The target is a host attachment protein from Alphaproteobacteria, or possibly one domain of it. The binding site spans a helix carrying Arg91 to Cys98, the loop after it, and nearby strands bearing Lys24 and Leu37. The binder is an 88-residue helical miniprotein that meets this site mainly with its first two helices.

Target sequence: MLRDFADRITWVAVADGEKALILKNEDTDARPALRVLSATEIDNPPARAQGTSRPGRMNDGRAGGARKSSFDETDFHRLAETQFARELSARLNRAALCDAFDRLIIIAPPATLGELRLHYHTELKSRLTAEIDKDLTGSPVEDIERHVASALAAAG

Starting binder: SNVLEGLLMSVEFMLEEAKKAEKGGVDLEYKKKEVLEYLEKAKKKYPGAEKEIEEIKKVIEKPNVSYKEFIEELEKQIEKVKKLVAAQ

Every structure and outcome here is computed rather than measured. Each step swaps binder residues in the current lead, the best design so far, and is compared with it.

Q: Phe13 lies against target Arg94, Ala95, Cys98 and Ala100, while Tyr30 hydrogen-bonds to target Glu26 and rests on Arg35 and Leu37. What do Phe13 to Tyr and Tyr30 to Gln do to the interaction?

A: They loosen it greatly in the prediction, leaving no reliable pose. Burying a hydroxyl or losing a ring could each be responsible.

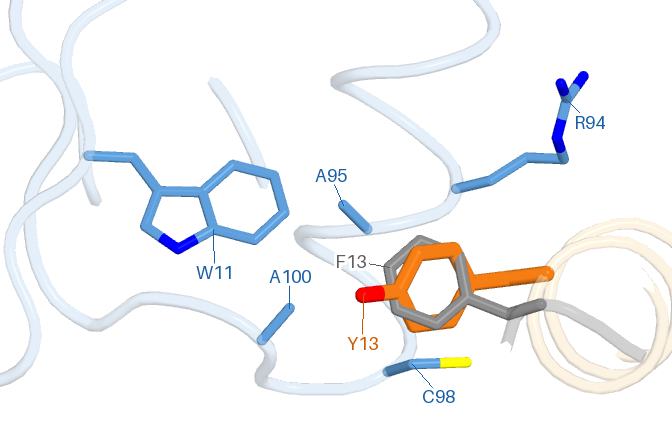
Phe13 to Tyr near target Arg94, Ala95, Cys98 and Ala100, with the old side chain gray, the new one orange and the target blue. Only one of the repeated predictions is pictured each time, with dashes for its possible hydrogen bonds; the description keeps to bonds found in a majority of the models.

Q: Glu12 only grazes target Arg94. Is binding up, down or flat after Glu12 to Tyr?

A: Far down, as computed, with no dependable placement. Losing a negative charge near the arginine may matter, though so faint a contact hardly explains it.

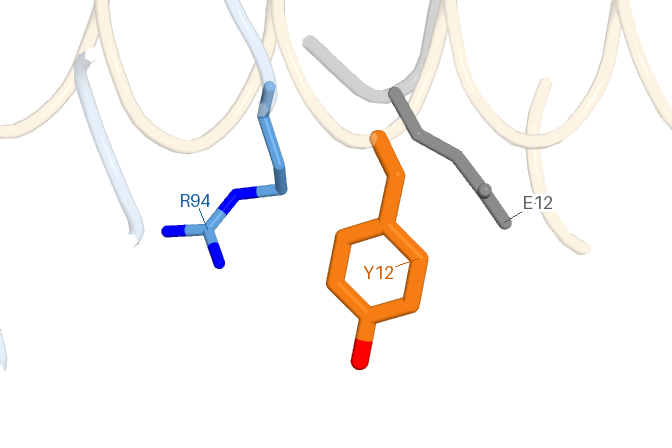
Glu12 to Tyr beside target Arg94.

Q: Tyr38 hydrogen-bonds to the backbone of target Cys98 and touches Ala100. What does Tyr38 to Ile do to the strength of the complex?

A: Nothing notable is predicted, and the current lead stays. Isoleucine still touches Ala100, and binder Met9 gains target Leu97. The hydrogen bond appears dispensable.

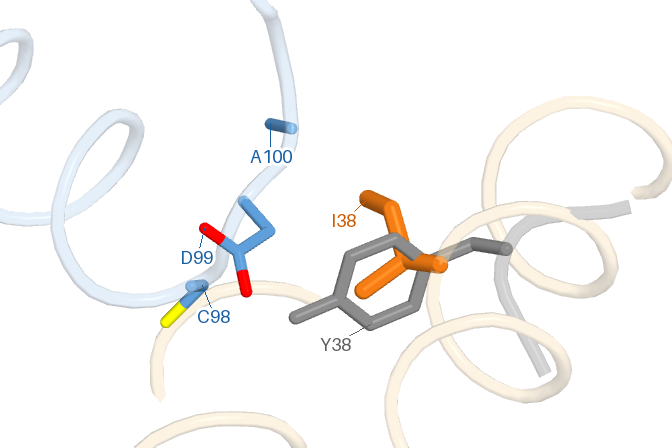
Tyr38 to Ile near target Cys98, Asp99 and Ala100.

Q: Met9 touches target Cys98, Tyr30 meets target Glu26, Arg35 and Leu37, and Lys45 pairs with target Asp99. How do Met9 to Gln, Tyr30 to Lys and Lys45 to Met affect the interaction?

A: It is predicted to loosen sharply, and the pose becomes uncertain. Nonpolar packing and a salt bridge are sacrificed together, so blame cannot be assigned.

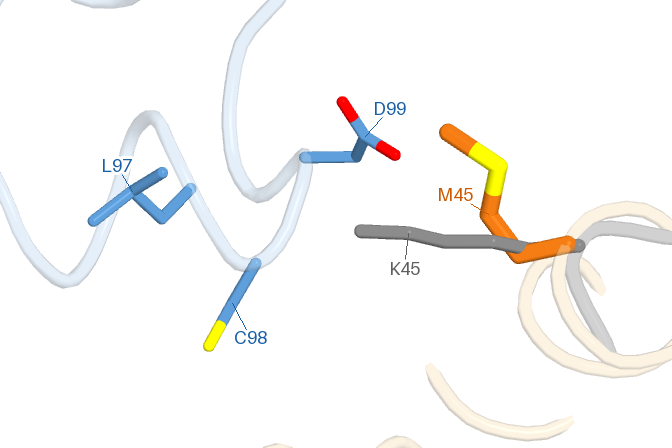
Lys45 to Met, overlaid on the earlier pose, near target Leu97, Cys98 and Asp99.

Q: Lys20 lies on target Thr40 and the similarly charged Arg91, Ala21 brushes target Leu37 and Ser38, and Val26 rests on that leucine. Up, down or flat after Lys20 to Leu, Ala21 to Leu and Val26 to Ala?

A: Predicted binding is far down. Leu20 keeps both neighbors and Leu21 presses on target Leu37, but Ala26 loses hold. Crowding at 21 or the gap at 26 may outweigh any relief from charge repulsion.

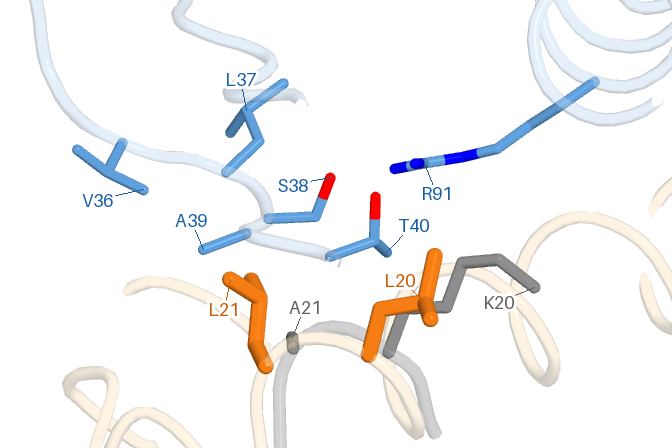
Lys20 to Leu and Ala21 to Leu near target Leu37, Ser38, Thr40 and Arg91.

Q: Ser10, Lys19 and Ile71 make no lasting target contact. What do Ser10 to Ala, Lys19 to Glu and Ile71 to Lys do to the complex?

A: They weaken it greatly in the model, with no trustworthy pose. Contacts do not explain this; a charge at 71 might disturb the binder's fold.

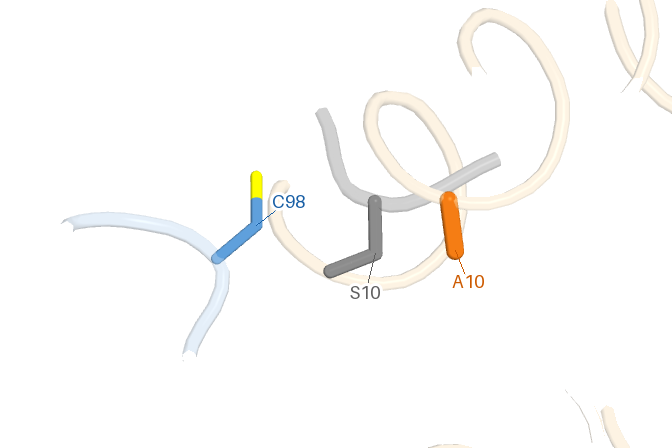
Ser10 to Ala, overlaid on the earlier pose, near target Cys98.

Q: Tyr30 meets target Glu26, Arg35 and Leu37, and Glu37 pairs with target Lys24. How do Tyr30 to Met and Glu37 to Met affect the interaction?

A: The modelled interaction loosens greatly. Met30 keeps only Arg35, and Met37 has no stable partner. Binder Glu34 gains a salt bridge to target Arg35, while Tyr38 loses its hydrogen bond. Tyrosine's ring and hydroxyl are plausibly missed at 30.

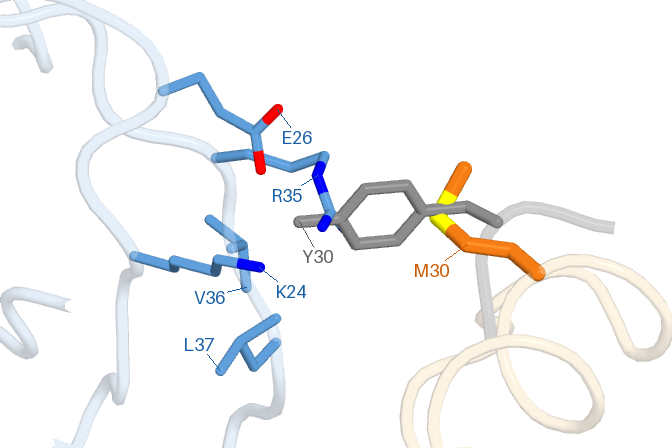
Tyr30 to Met near target Glu26, Arg35 and Leu37.

Q: Asp27, in a binder loop, grazes target Arg35. Up, down or flat after Asp27 to Asn?

A: Up, by prediction, and this becomes the current lead. Asn27 makes no lasting target contact, so the reason is unclear, though the loop may sit more comfortably.

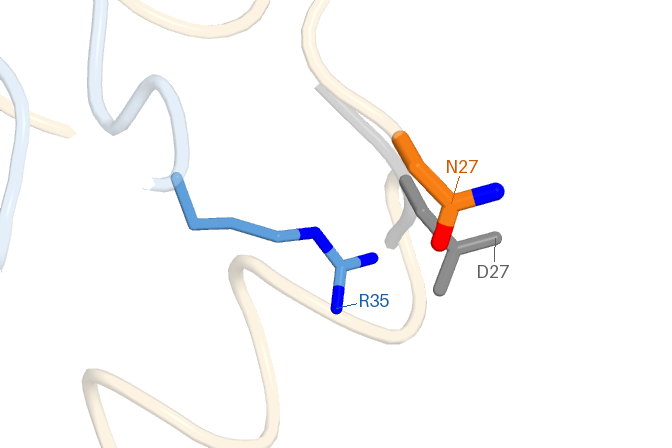
Asp27 to Asn beside target Arg35.

Q: Ala21 brushes target Leu37 and Ser38. What does Ala21 to Phe do to the strength of the complex?

A: It weakens it severely in the prediction, and no convincing pose emerges. There is probably too little room against the strand for a ring.

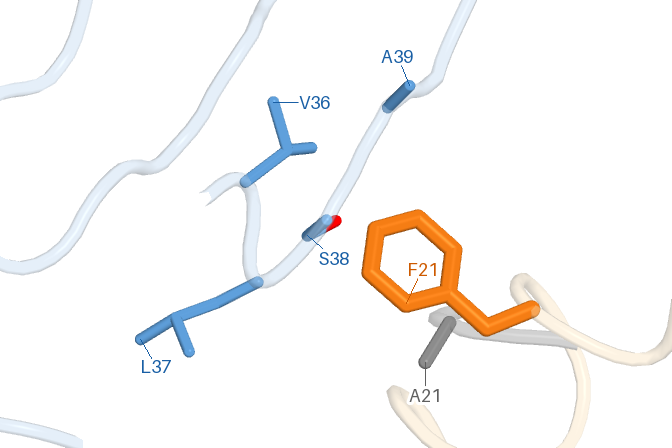
Ala21 to Phe near target Val36, Leu37, Ser38 and Ala39.

Q: Glu37 pairs with target Lys24, Tyr38 touches and hydrogen-bonds to target Cys98, and Leu84 is off the interface. How do Glu37 to Ile, Tyr38 to Asn and Leu84 to Gln affect the interaction?

A: It is expected to loosen greatly, with placement uncertain. Lost packing at 38 is one candidate, but no swap is isolated.

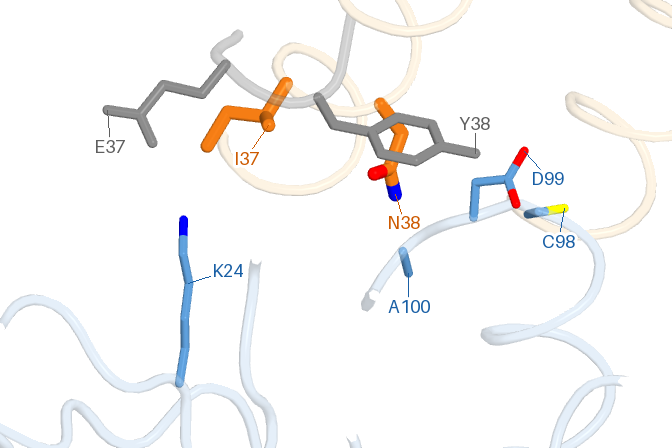
Tyr38 to Asn and Glu37 to Ile near target Lys24, Cys98 and Ala100.

Q: Lys20 lies on target Thr40 and Arg91, while Glu73 has no target partner. Up, down or flat after Lys20 to Phe and Glu73 to Asp?

A: Computed binding is up, and both swaps join the current lead. Phe20 keeps the same neighbors, although binder Lys45 loses some contact with target Leu97 and Asp99. Replacing a repelled positive charge with a ring beside arginine may help, but Asp73 could contribute too.

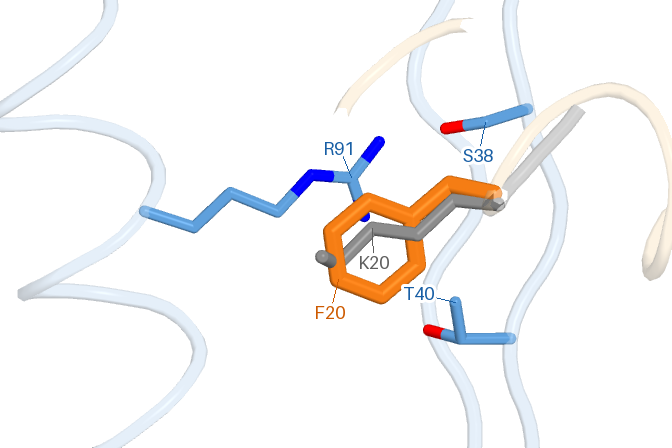
Lys20 to Phe near target Ser38, Thr40 and Arg91.

Q: Ala21 brushes target Leu37 and Ser38, Lys23 grazes target Ala39, and Val26 rests on target Val36 and Leu37. What do Ala21 to Thr, Lys23 to Arg and Val26 to Asn do to the complex?

A: They are predicted to weaken it greatly. Thr21 and Arg23 make only glancing contacts, and Asn26 hydrogen-bonds to the backbone of target Leu37. That bond may be poor compensation for valine's packing.

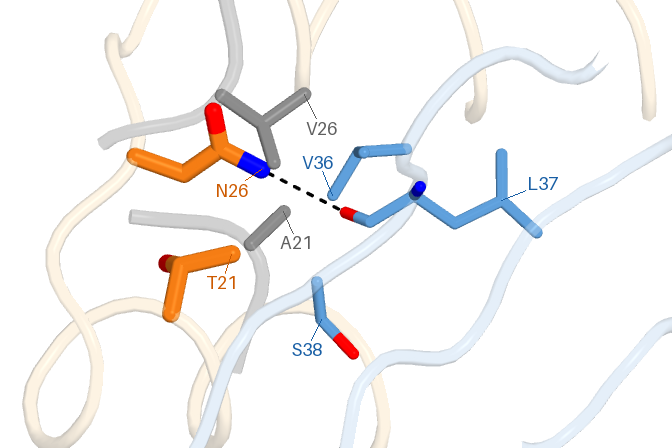
Val26 to Asn and Ala21 to Thr near target Val36, Leu37 and Ser38.

Q: Glu17 pairs with target Arg91, Phe20 covers target Thr40 and Arg91, and Glu34 pairs with target Lys24 and touches Leu37. How do Glu17 to Phe, Phe20 to Tyr and Glu34 to Tyr affect the interaction?

A: It loosens sharply in the model, leaving no credible pose. Removing the acidic partners of Arg91 and Lys24 is a likely cause.

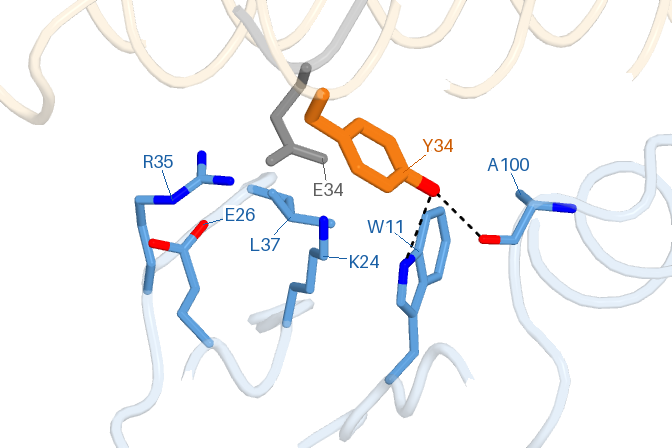
Glu34 to Tyr near target Lys24, Glu26, Arg35 and Leu37.

Q: Leu4 and Lys31 have no steady target partner, and Glu37 pairs with target Lys24. Up, down or flat after Leu4 to Tyr, Lys31 to Ile and Glu37 to Leu?

A: Up, as predicted, and all three enter the current lead. Only the new Leu37 touches the target, at Ile9. Binder Tyr38 trades its hydrogen bond for packing on target Trp11 and Ala100, and Met9 reaches target Leu97. Broader nonpolar contact may explain the gain, though no swap earns sole credit.

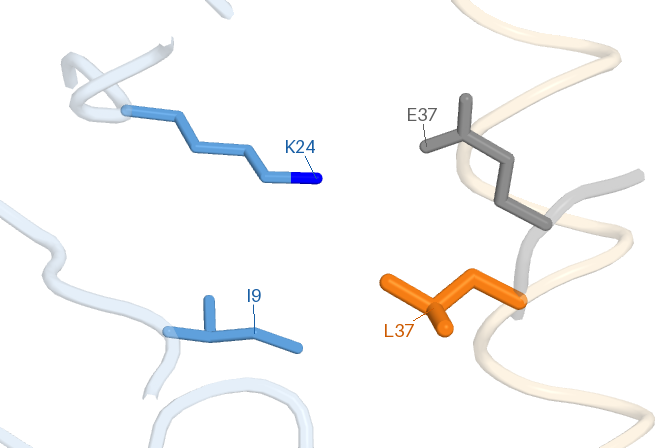
Glu37 to Leu near target Ile9 and Lys24.

Q: Phe20 covers target Thr40 and Arg91. What does Phe20 to Tyr alone do to the strength of the complex?

A: Nothing notable is computed, so phenylalanine stays. Tyrosine keeps both neighbors, while binder Met9 slips off target Leu97. Either ring seems acceptable, which points to the glutamate swaps as the trouble when Tyr20 appeared earlier.

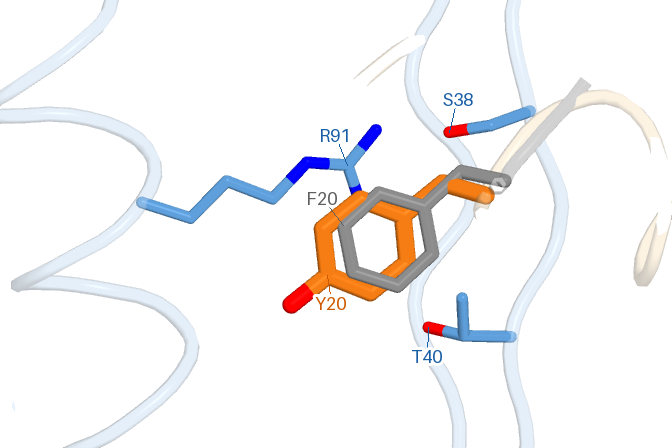
Phe20 to Tyr near target Ser38, Thr40 and Arg91.

Q: Met9 touches target Leu97 and Cys98, Phe13 covers target Arg94, Ala95, Cys98 and Ala100, and binder Leu37 meets target Ile9. How do Met9 to Phe, Phe13 to Leu and Leu37 to Arg affect the interaction?

A: The predicted interaction loosens greatly. Phe9 adds Arg94, but Leu13 loses Arg94 and Ala100. Arg37 still touches Ile9 yet brings positive charge near target Lys24. Thinner packing and repulsion may both contribute.

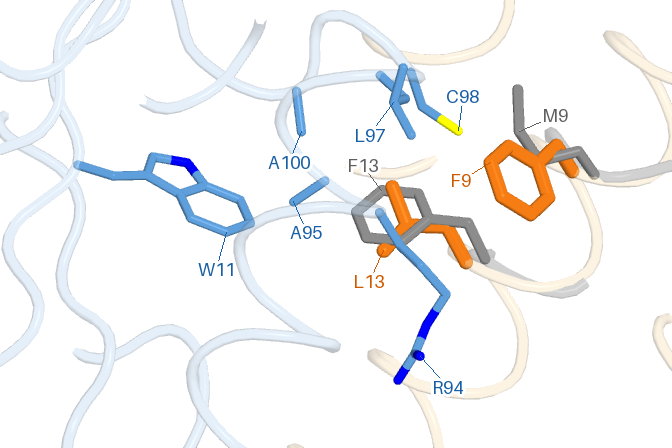
Phe13 to Leu and Met9 to Phe near target Arg94, Ala95, Leu97, Cys98 and Ala100.

Q: Val26 rests on target Val36 and Leu37, and Tyr38 on target Trp11 and Ala100. Up, down or flat after Val26 to Ser and Tyr38 to Asn?

A: Down, in the prediction. Ser26 hydrogen-bonds to the backbone of target Leu37, and binder Lys41 to that of target Asp99, but Asn38 merely grazes Ala100 and Met9 leaves Leu97. New hydrogen bonds apparently fail to replace nonpolar packing.

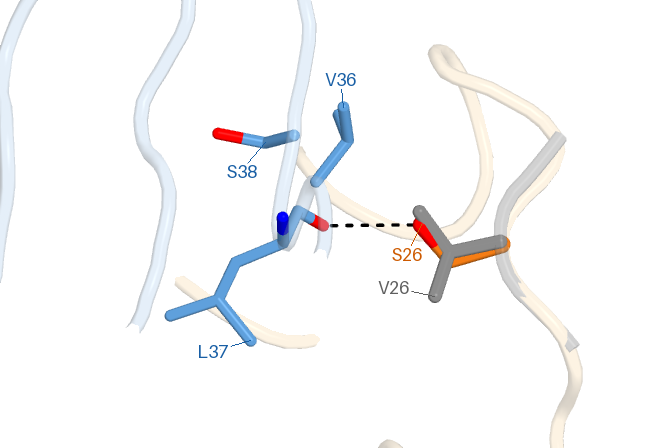
Val26 to Ser near target Val36, Leu37 and Ser38.

The best design overall carries Leu4 to Tyr, Lys20 to Phe, Asp27 to Asn, Lys31 to Ile, Glu37 to Leu and Glu73 to Asp. It is predicted to bind far better than the start, with a confidently modelled interface.

Final binder: SNVYEGLLMSVEFMLEEAKFAEKGGVNLEYIKKEVLLYLEKAKKKYPGAEKEIEEIKKVIEKPNVSYKEFIEDLEKQIEKVKKLVAAQ

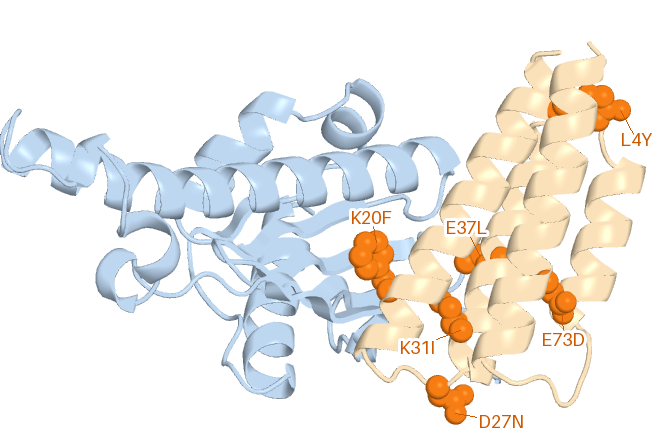
The final complex, with the target pale blue, the binder pale orange and side chains differing from the start as orange spheres.

The predictions favor broad nonpolar contact, though much of the evidence comes from combined swaps. On the target helix and loop, that means binder Met9 and Phe13 around target Cys98, an aromatic ring at 20 against target Thr40 and Arg91, and a sizable hydrophobic residue at 38 by target Ala100. On the strands, it means binder Val26 and Tyr30 around target Leu37, and leucine at 37 against target Ile9. Complementary charges complete the interface: binder Glu16, Glu17, Glu34 and Lys45 pair with target Arg94, Arg91, Lys24 and Asp99, respectively.

The predictions favor keeping Ala21 small, Glu12 in place and asparagine at 27. They argue against small polar residues at 26 or 38, replacing Phe13 or Tyr30, and placing positive charge near target Lys24 or Arg91.